# A heavy-chain-led antibody interface on a glyoxalase-like domain

## The starting complex

The target was a glyoxalase-like domain protein from a bacterium. The binder was an antibody Fv, a heavy-chain and a light-chain variable domain. Every structure and every outcome below was computed; nothing was measured in the laboratory. Residues are numbered sequentially along each chain shown.

Target sequence: MQTHYLEIVTPDVDATCSALERIHGTTFSDPQMELGDARIAEMSDGGTIGVRAPMHSAEEAVARPYVLVEDIDAAVEAAREAGGEIALPPMEIPGRGKCAIYLLGGNQFGLWQTLP

Starting design: VH: EVQLVESGAEVKKPGASVKVSCKASGYSFLNGKIHWVRQAPGQRLEWMGWIKPNNGETKYSQKFQDRVTITRDTSASTAYMELSSLRSEDTAIYYCARIVGVYAYFPGKYLLIDLQYWGQGTLVTVSS VL: QSALTQPASVSGSPGQSITISCTGTSSEIGDGSLLSWFQQHPGKAPKLMLYDVSNRASGVSSRFSGSKSGNTASLTISGLQAEDEADYYCSSEDGDGVKVFGGGTKLTVL

Structure prediction before any mutation:
Amino acid sequence: MQTHYLEIVTPDVDATCSALERIHGTTFSDPQMELGDARIAEMSDGGTIGVRAPMHSAEEAVARPYVLVEDIDAAVEAAREAGGEIALPPMEIPGRGKCAIYLLGGNQFGLWQTLP
Amino acid sequence: EVQLVESGAEVKKPGASVKVSCKASGYSFLNGKIHWVRQAPGQRLEWMGWIKPNNGETKYSQKFQDRVTITRDTSASTAYMELSSLRSEDTAIYYCARIVGVYAYFPGKYLLIDLQYWGQGTLVTVSS
Amino acid sequence: QSALTQPASVSGSPGQSITISCTGTSSEIGDGSLLSWFQQHPGKAPKLMLYDVSNRASGVSSRFSGSKSGNTASLTISGLQAEDEADYYCSSEDGDGVKVFGGGTKLTVL
């Protein structure tokens, strides 16, 4: 099991990025449009962390992990069978693959299928 | 199957309190929010408030904030609405309802689904 | 004042189209709010028909459609059927999580 993307939603993007740069000795990119203007940094294990602003005034701050999967349709079905509630079915992120979101135990979990 | 099952009808006298329960099944109770909405006979729907079961956070309608308390018991997958200092105008059907969805990025759109699942309603009658 | 304004009643004949309006302030119906429509038959709980102006809830017929212009949202029912006779409520949730319902519209199918 590998976290491919960790999405941090916060109203304080630049402050959060600066703090994480100081804490972990990393560098965040310029905003990436296909990820909702998230600023991203590579993690040492090959995953990516992205920090973005809420897209709606009612959107709450969240840390949402996206686990790498080979077949997102099968993974969504497995999540549903395990008692997960599908909140976002597989959707394309241009140039980056497909994502889905399910709810389990009061938390949001992501699934990510990269491009072939 | 997602279900919200409410407690049975109640008859109360003015000045008393009532506590209606809403038992959730078919999903993880900690997900999302549970709202309480009432409807007096022949009247409009009135929003009373919500609770986030995962942390107990609540929001109350300004009209009811002095008399309503919304709680939950996570081990029982149950939310509760308590209305105090009852009056005859509090005679109504009380519903619990659940929002489904998340805010997620994809170009130009948010995904949040409104109150999709409703309990069957609990009639509370306040009479002298 | 925290209620959305709807007509008290509308009527139509089977097969016709009807529209129900819902008017509020810019904070109630503007771009930062969640606007929805609910159908309620007598003795039943409300049923979500549309959310976020125009998205149909699961299992809702394509005869139901929604739109918004300025501070007025509209629910349109085409191909009117007898079972569409019900009360219809619009609802708004603002960015602070405060929810409000309209006064309701009784739809009569003649």

The starting design sat mainly on its heavy-chain CDR-H3. There V102 packed against target A87, I101, L103 and Q108, F106 against L88 and M91, and Y103, Y105 and Y110 lay around G36, M55, H56, A58 and E59. Two salt bridges flanked this surface: heavy-chain K52 with target E60, and heavy-chain R98 with target E85. In CDR-H1, L30 and N31 met L103, G105 and G106. The light chain contributed little beyond a backbone hydrogen bond from G32 to H56.

## Heavy-chain residue 106, the light-chain edge and CDR-H1

The first step paired heavy-chain F106L with light-chain G95S. F106 packed on target L88 and M91, while G95 only skirted S57 and A58. The pair gave a predicted loss, and the starting design was kept. The model reached no reliable placement for either new residue, so the contacts offer no explanation.

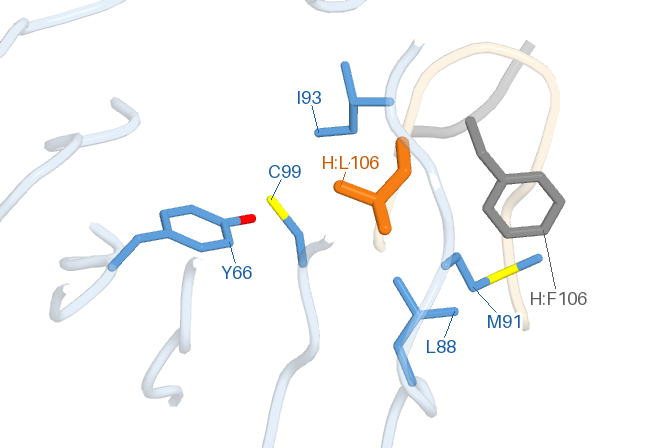
Close-up of heavy-chain F106L, with the old side chain in gray, the new one in orange and target residues Y66, L88, M91, I93 and C99 in blue. Each close-up shows one of several predicted models, with close polar atoms joined by dashes; the text follows the consensus of the predictions, so the two can differ.

The next step was heavy-chain S28N in CDR-H1, where the serine lay at the margin of target G105. The mutation was predicted to destabilize the complex and was dropped. Its placement was also unreliable; the larger side chain may have fitted poorly, but the model does not show how.

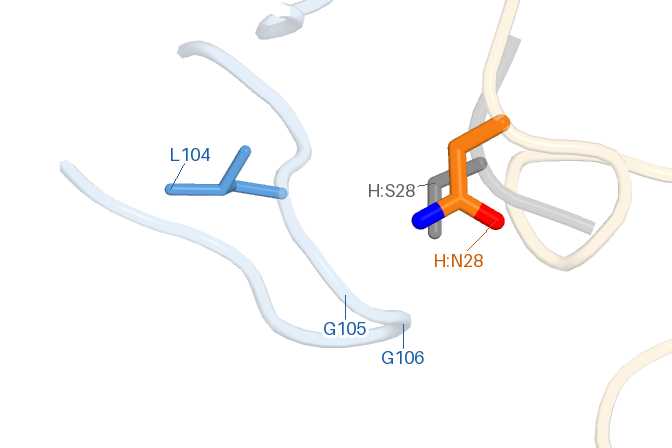
Close-up of heavy-chain S28N near target residues L104, G105 and G106.

## The middle of CDR-H3

Heavy-chain Y105G removed an aromatic side chain that had packed on target G36 and M55. The predicted binding was essentially unchanged, and the best design so far stayed in place. G105 made a backbone hydrogen bond to R52 and the neighboring P107 reached L35, which perhaps offset the lost packing.

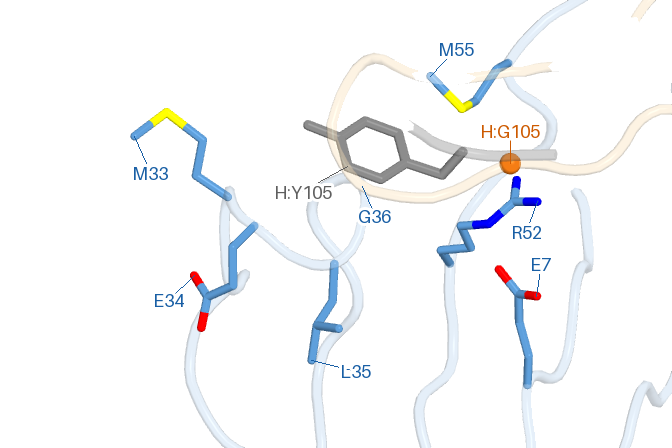
Close-up of heavy-chain Y105G among target residues E7, M33, E34, L35, G36, R52 and M55.

The fourth step combined heavy-chain Y105S, Y110F and L115R. Y105 touched G36 and M55; Y110 packed on M55 and H56 and hydrogen-bonded to the M55 backbone; L115 had no steady target contact. The trio was expected to be a much stronger binder, and all three mutations were carried forward. S105 packed on R52 and M55, F110 kept its packing without the hydrogen bond, and R115 came near E85 and I86. Elsewhere, K33 formed a salt bridge with E60. Opposite charge near E85 may have helped, but this step could not divide the credit.

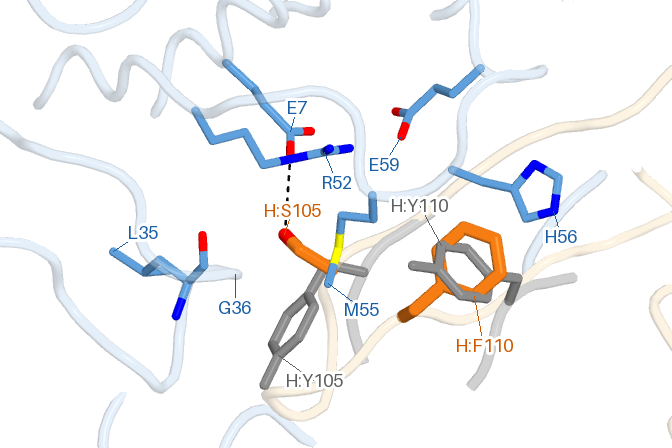
Close-up of heavy-chain Y105S and Y110F near target residues E7, L35, G36, R52, M55, H56 and E59.

## CDR-H1 and the flanks of CDR-H3

Heavy-chain S28T and Y103N were then tried together. S28 now hydrogen-bonded to the backbone of target G105; Y103 packed on H56, A58 and E59, and its own backbone hydrogen-bonded to R52 and R64. The result was a predicted loss, and neither mutation was kept. T28 packed on L104, while N103 held only E59. The smaller, non-aromatic asparagine probably gave up useful packing, though the two changes were not separated.

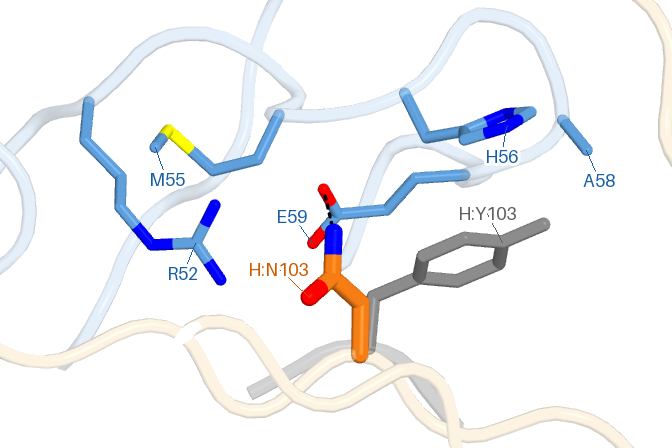
Close-up of heavy-chain Y103N near target residues R52, M55, H56, A58 and E59.

Heavy-chain R98N altered the residue that formed a salt bridge with target E85. It was expected to be a weaker binder, and R98 was retained. N98 had no steady target contact, and N31 lost its packing on G106 and its hydrogen bond to the N107 backbone. The likely reason is charge: neutral asparagine cannot replace the salt bridge.

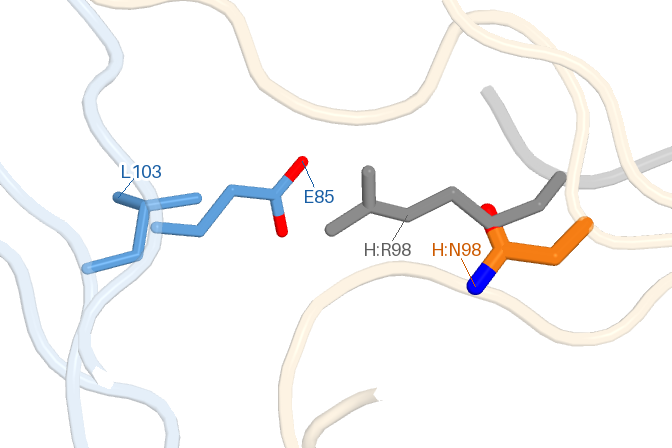
Close-up of heavy-chain R98N near target residues E85 and L103.

The following step joined heavy-chain N31W, A104Y and S105Y. N31 packed on L103 and G106 and hydrogen-bonded to the backbones of G106 and N107; A104 sat lightly among R52, M55, R64, L88 and I101; S105 packed on R52 and M55. The trio was predicted to destabilize the complex severely, and the best design so far was unchanged. None of the three could be placed reliably. Three much bulkier side chains may have been too many to fit, but the step does not say which one mattered.

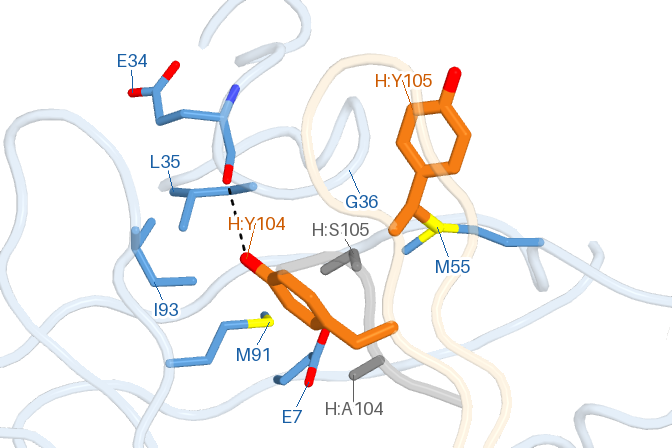
Close-up of heavy-chain S105Y and A104Y near target residues E7, E34, L35, G36, M55, M91 and I93.

Heavy-chain I113L and R115S came next. I113 packed on A87 and L88, and R115 lay close to E85 and I86. The pair was probably a predicted loss, a less certain call than the others, and was not adopted. L113 packed on E85, A87 and L103, but S115 touched nothing steadily. Losing the positive charge near E85 may have contributed.

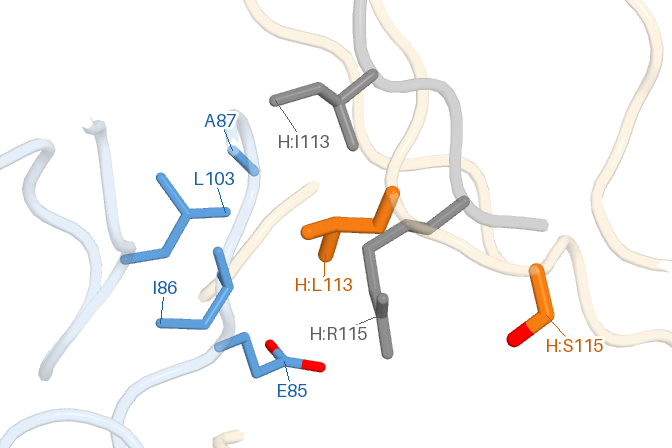
Close-up of heavy-chain I113L and R115S near target residues E85, I86, A87 and L103, with the old binder laid onto the new pose.

## Residue 105 and the light-chain edge

Heavy-chain S105Y was then tested alone, replacing the serine that packed on R52 and M55. A large predicted gain followed, and Y105 was carried forward beside F110 and R115. The tyrosine packed on E34, L35, G36, R52 and M55, and its backbone hydrogen-bonded to E7; nearby, G108 and E34 paired through their backbones. The larger aromatic surface plausibly explains the gain. It also implies that the benefit of the fourth step came from F110 and R115 rather than from S105.

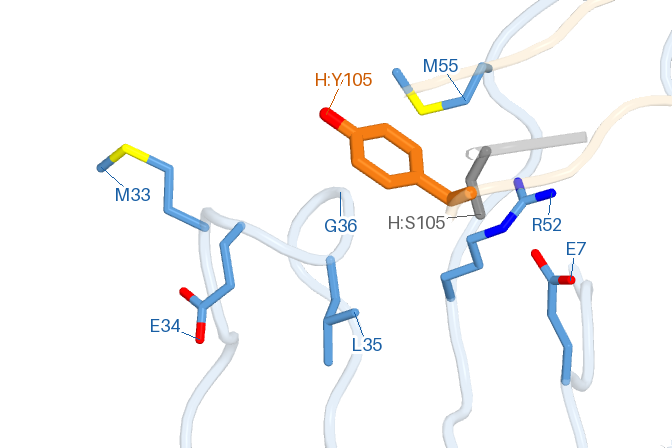
Close-up of heavy-chain S105Y among target residues E7, M33, E34, L35, G36, R52 and M55.

Light-chain G95S was also tried alone, at a glycine that only grazed S57. It was expected to be a weaker binder, and G95 stayed. S95 grazed S57 in the same way, so the contacts do not explain the loss.

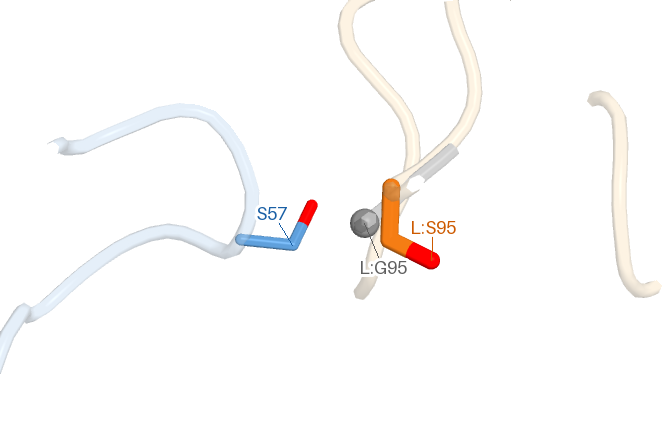
Close-up of light-chain G95S near target residue S57.

## Around H56 and E85

Heavy-chain L112W enlarged a residue that lay beside target H56 with little contact. The mutation was predicted to destabilize the complex and was set aside. W112 did pack on H56, but Y103 lost its own packing there. The bulkier ring perhaps displaced a contact that was already useful.

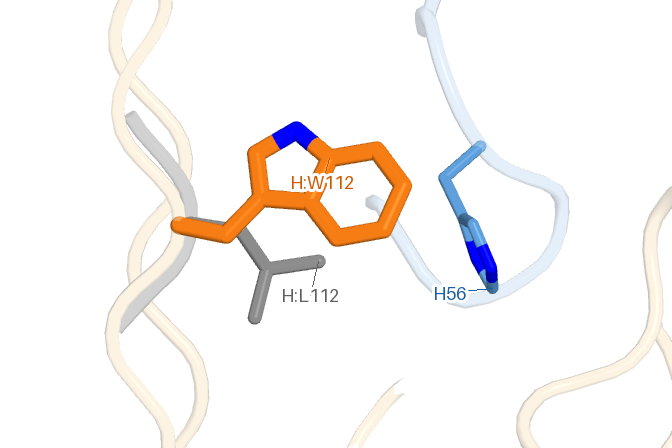
Close-up of heavy-chain L112W near target residue H56.

Heavy-chain S28F returned to CDR-H1. By now S28 packed on L103, its backbone hydrogen-bonded to E85, and its side chain hydrogen-bonded to the G105 backbone. The outcome was a large predicted loss, and the serine remained. F28 packed on G105 and G106, but S28's hydrogen bonds were gone, as were contacts from L30 and N31. A large side chain that cannot hydrogen-bond seems a poor substitute for a small polar one.

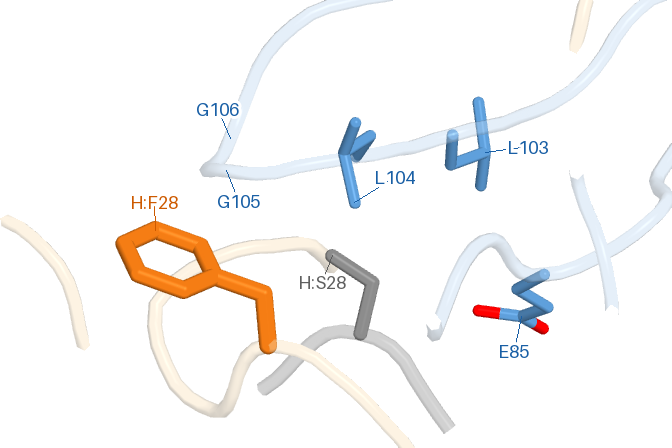
Close-up of heavy-chain S28F near target residues E85, L103, L104, G105 and G106.

## Around I93 and E60

Heavy-chain F106L and light-chain G95S were paired again, now in a background carrying F110 and R115. F106 packed on Y66, L88, M91, I93 and C99; G95 still grazed S57. This time the pair was predicted to stabilize the complex, and both mutations were carried forward. L106 kept Y66, I93 and C99, while P107 gained I93 and W112. Since G95S alone had been a predicted loss in this same background, F106L probably supplied the gain, perhaps because the smaller side chain left room for P107.

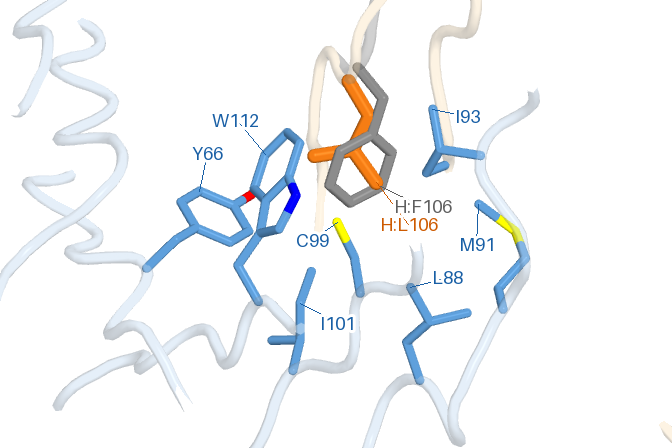
Close-up of heavy-chain F106L near target residues Y66, L88, M91, I93, C99, I101 and W112.

Heavy-chain K33I and I113R were changed together. K33 lay near E60, and I113 packed on L88. The pair was expected to be a far weaker binder, and the best design so far was left as it was. Neither new residue kept a steady target contact. The likely reason is mismatched polarity, with a charge lost near acidic E60 and another put in place of a greasy residue, though their shares are unknown.

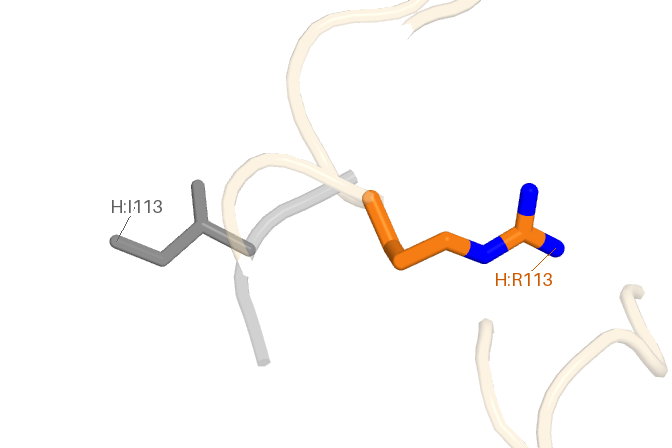
Close-up of heavy-chain I113R, with the old binder laid onto the new pose and no target residue close enough to be drawn.

## What this target wants from a binder

The best design overall was the one reached with F106L and G95S. It differed from the start by heavy-chain F106L, Y110F and L115R and light-chain G95S, and was predicted to bind far better.

Final design: VH: EVQLVESGAEVKKPGASVKVSCKASGYSFLNGKIHWVRQAPGQRLEWMGWIKPNNGETKYSQKFQDRVTITRDTSASTAYMELSSLRSEDTAIYYCARIVGVYAYLPGKFLLIDRQYWGQGTLVTVSS VL: QSALTQPASVSGSPGQSITISCTGTSSEIGDGSLLSWFQQHPGKAPKLMLYDVSNRASGVSSRFSGSKSGNTASLTISGLQAEDEADYYCSSEDSDGVKVFGGGTKLTVL

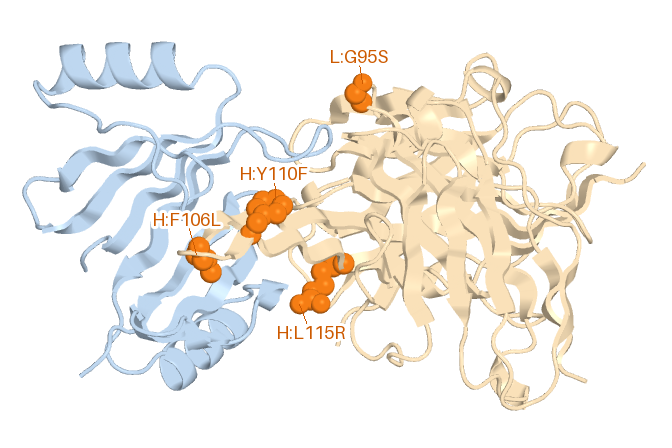
The whole final complex, with the target in pale blue, the binder in pale orange and the side chains that differ from the start as orange spheres.

The predictions favor a heavy-chain CDR-H3 that covers the target's hydrophobic surface with its charges at the edges. Position 105 favors tyrosine over serine against E34, L35, G36, R52 and M55, although glycine matched tyrosine in the starting background. Position 106 favors leucine near Y66, I93 and C99 once F110 and R115 are present; in the starting background, the same pair of mutations lost. F110 and R115 appear valuable together, but were never separated.

Arginine at 98 suits acidic E85. Position 28 favors small, polar serine: asparagine and phenylalanine each lost alone, and threonine lost alongside Y103N. Tyrosine at 103, lysine at 33 and isoleucine at 113 are also worth keeping, with less certainty, because they were changed only in combinations. The predictions advise against tryptophan at 112, and against adding several bulky residues at once. Light-chain G95S is best regarded as tolerated beside L106, not as an improvement in itself.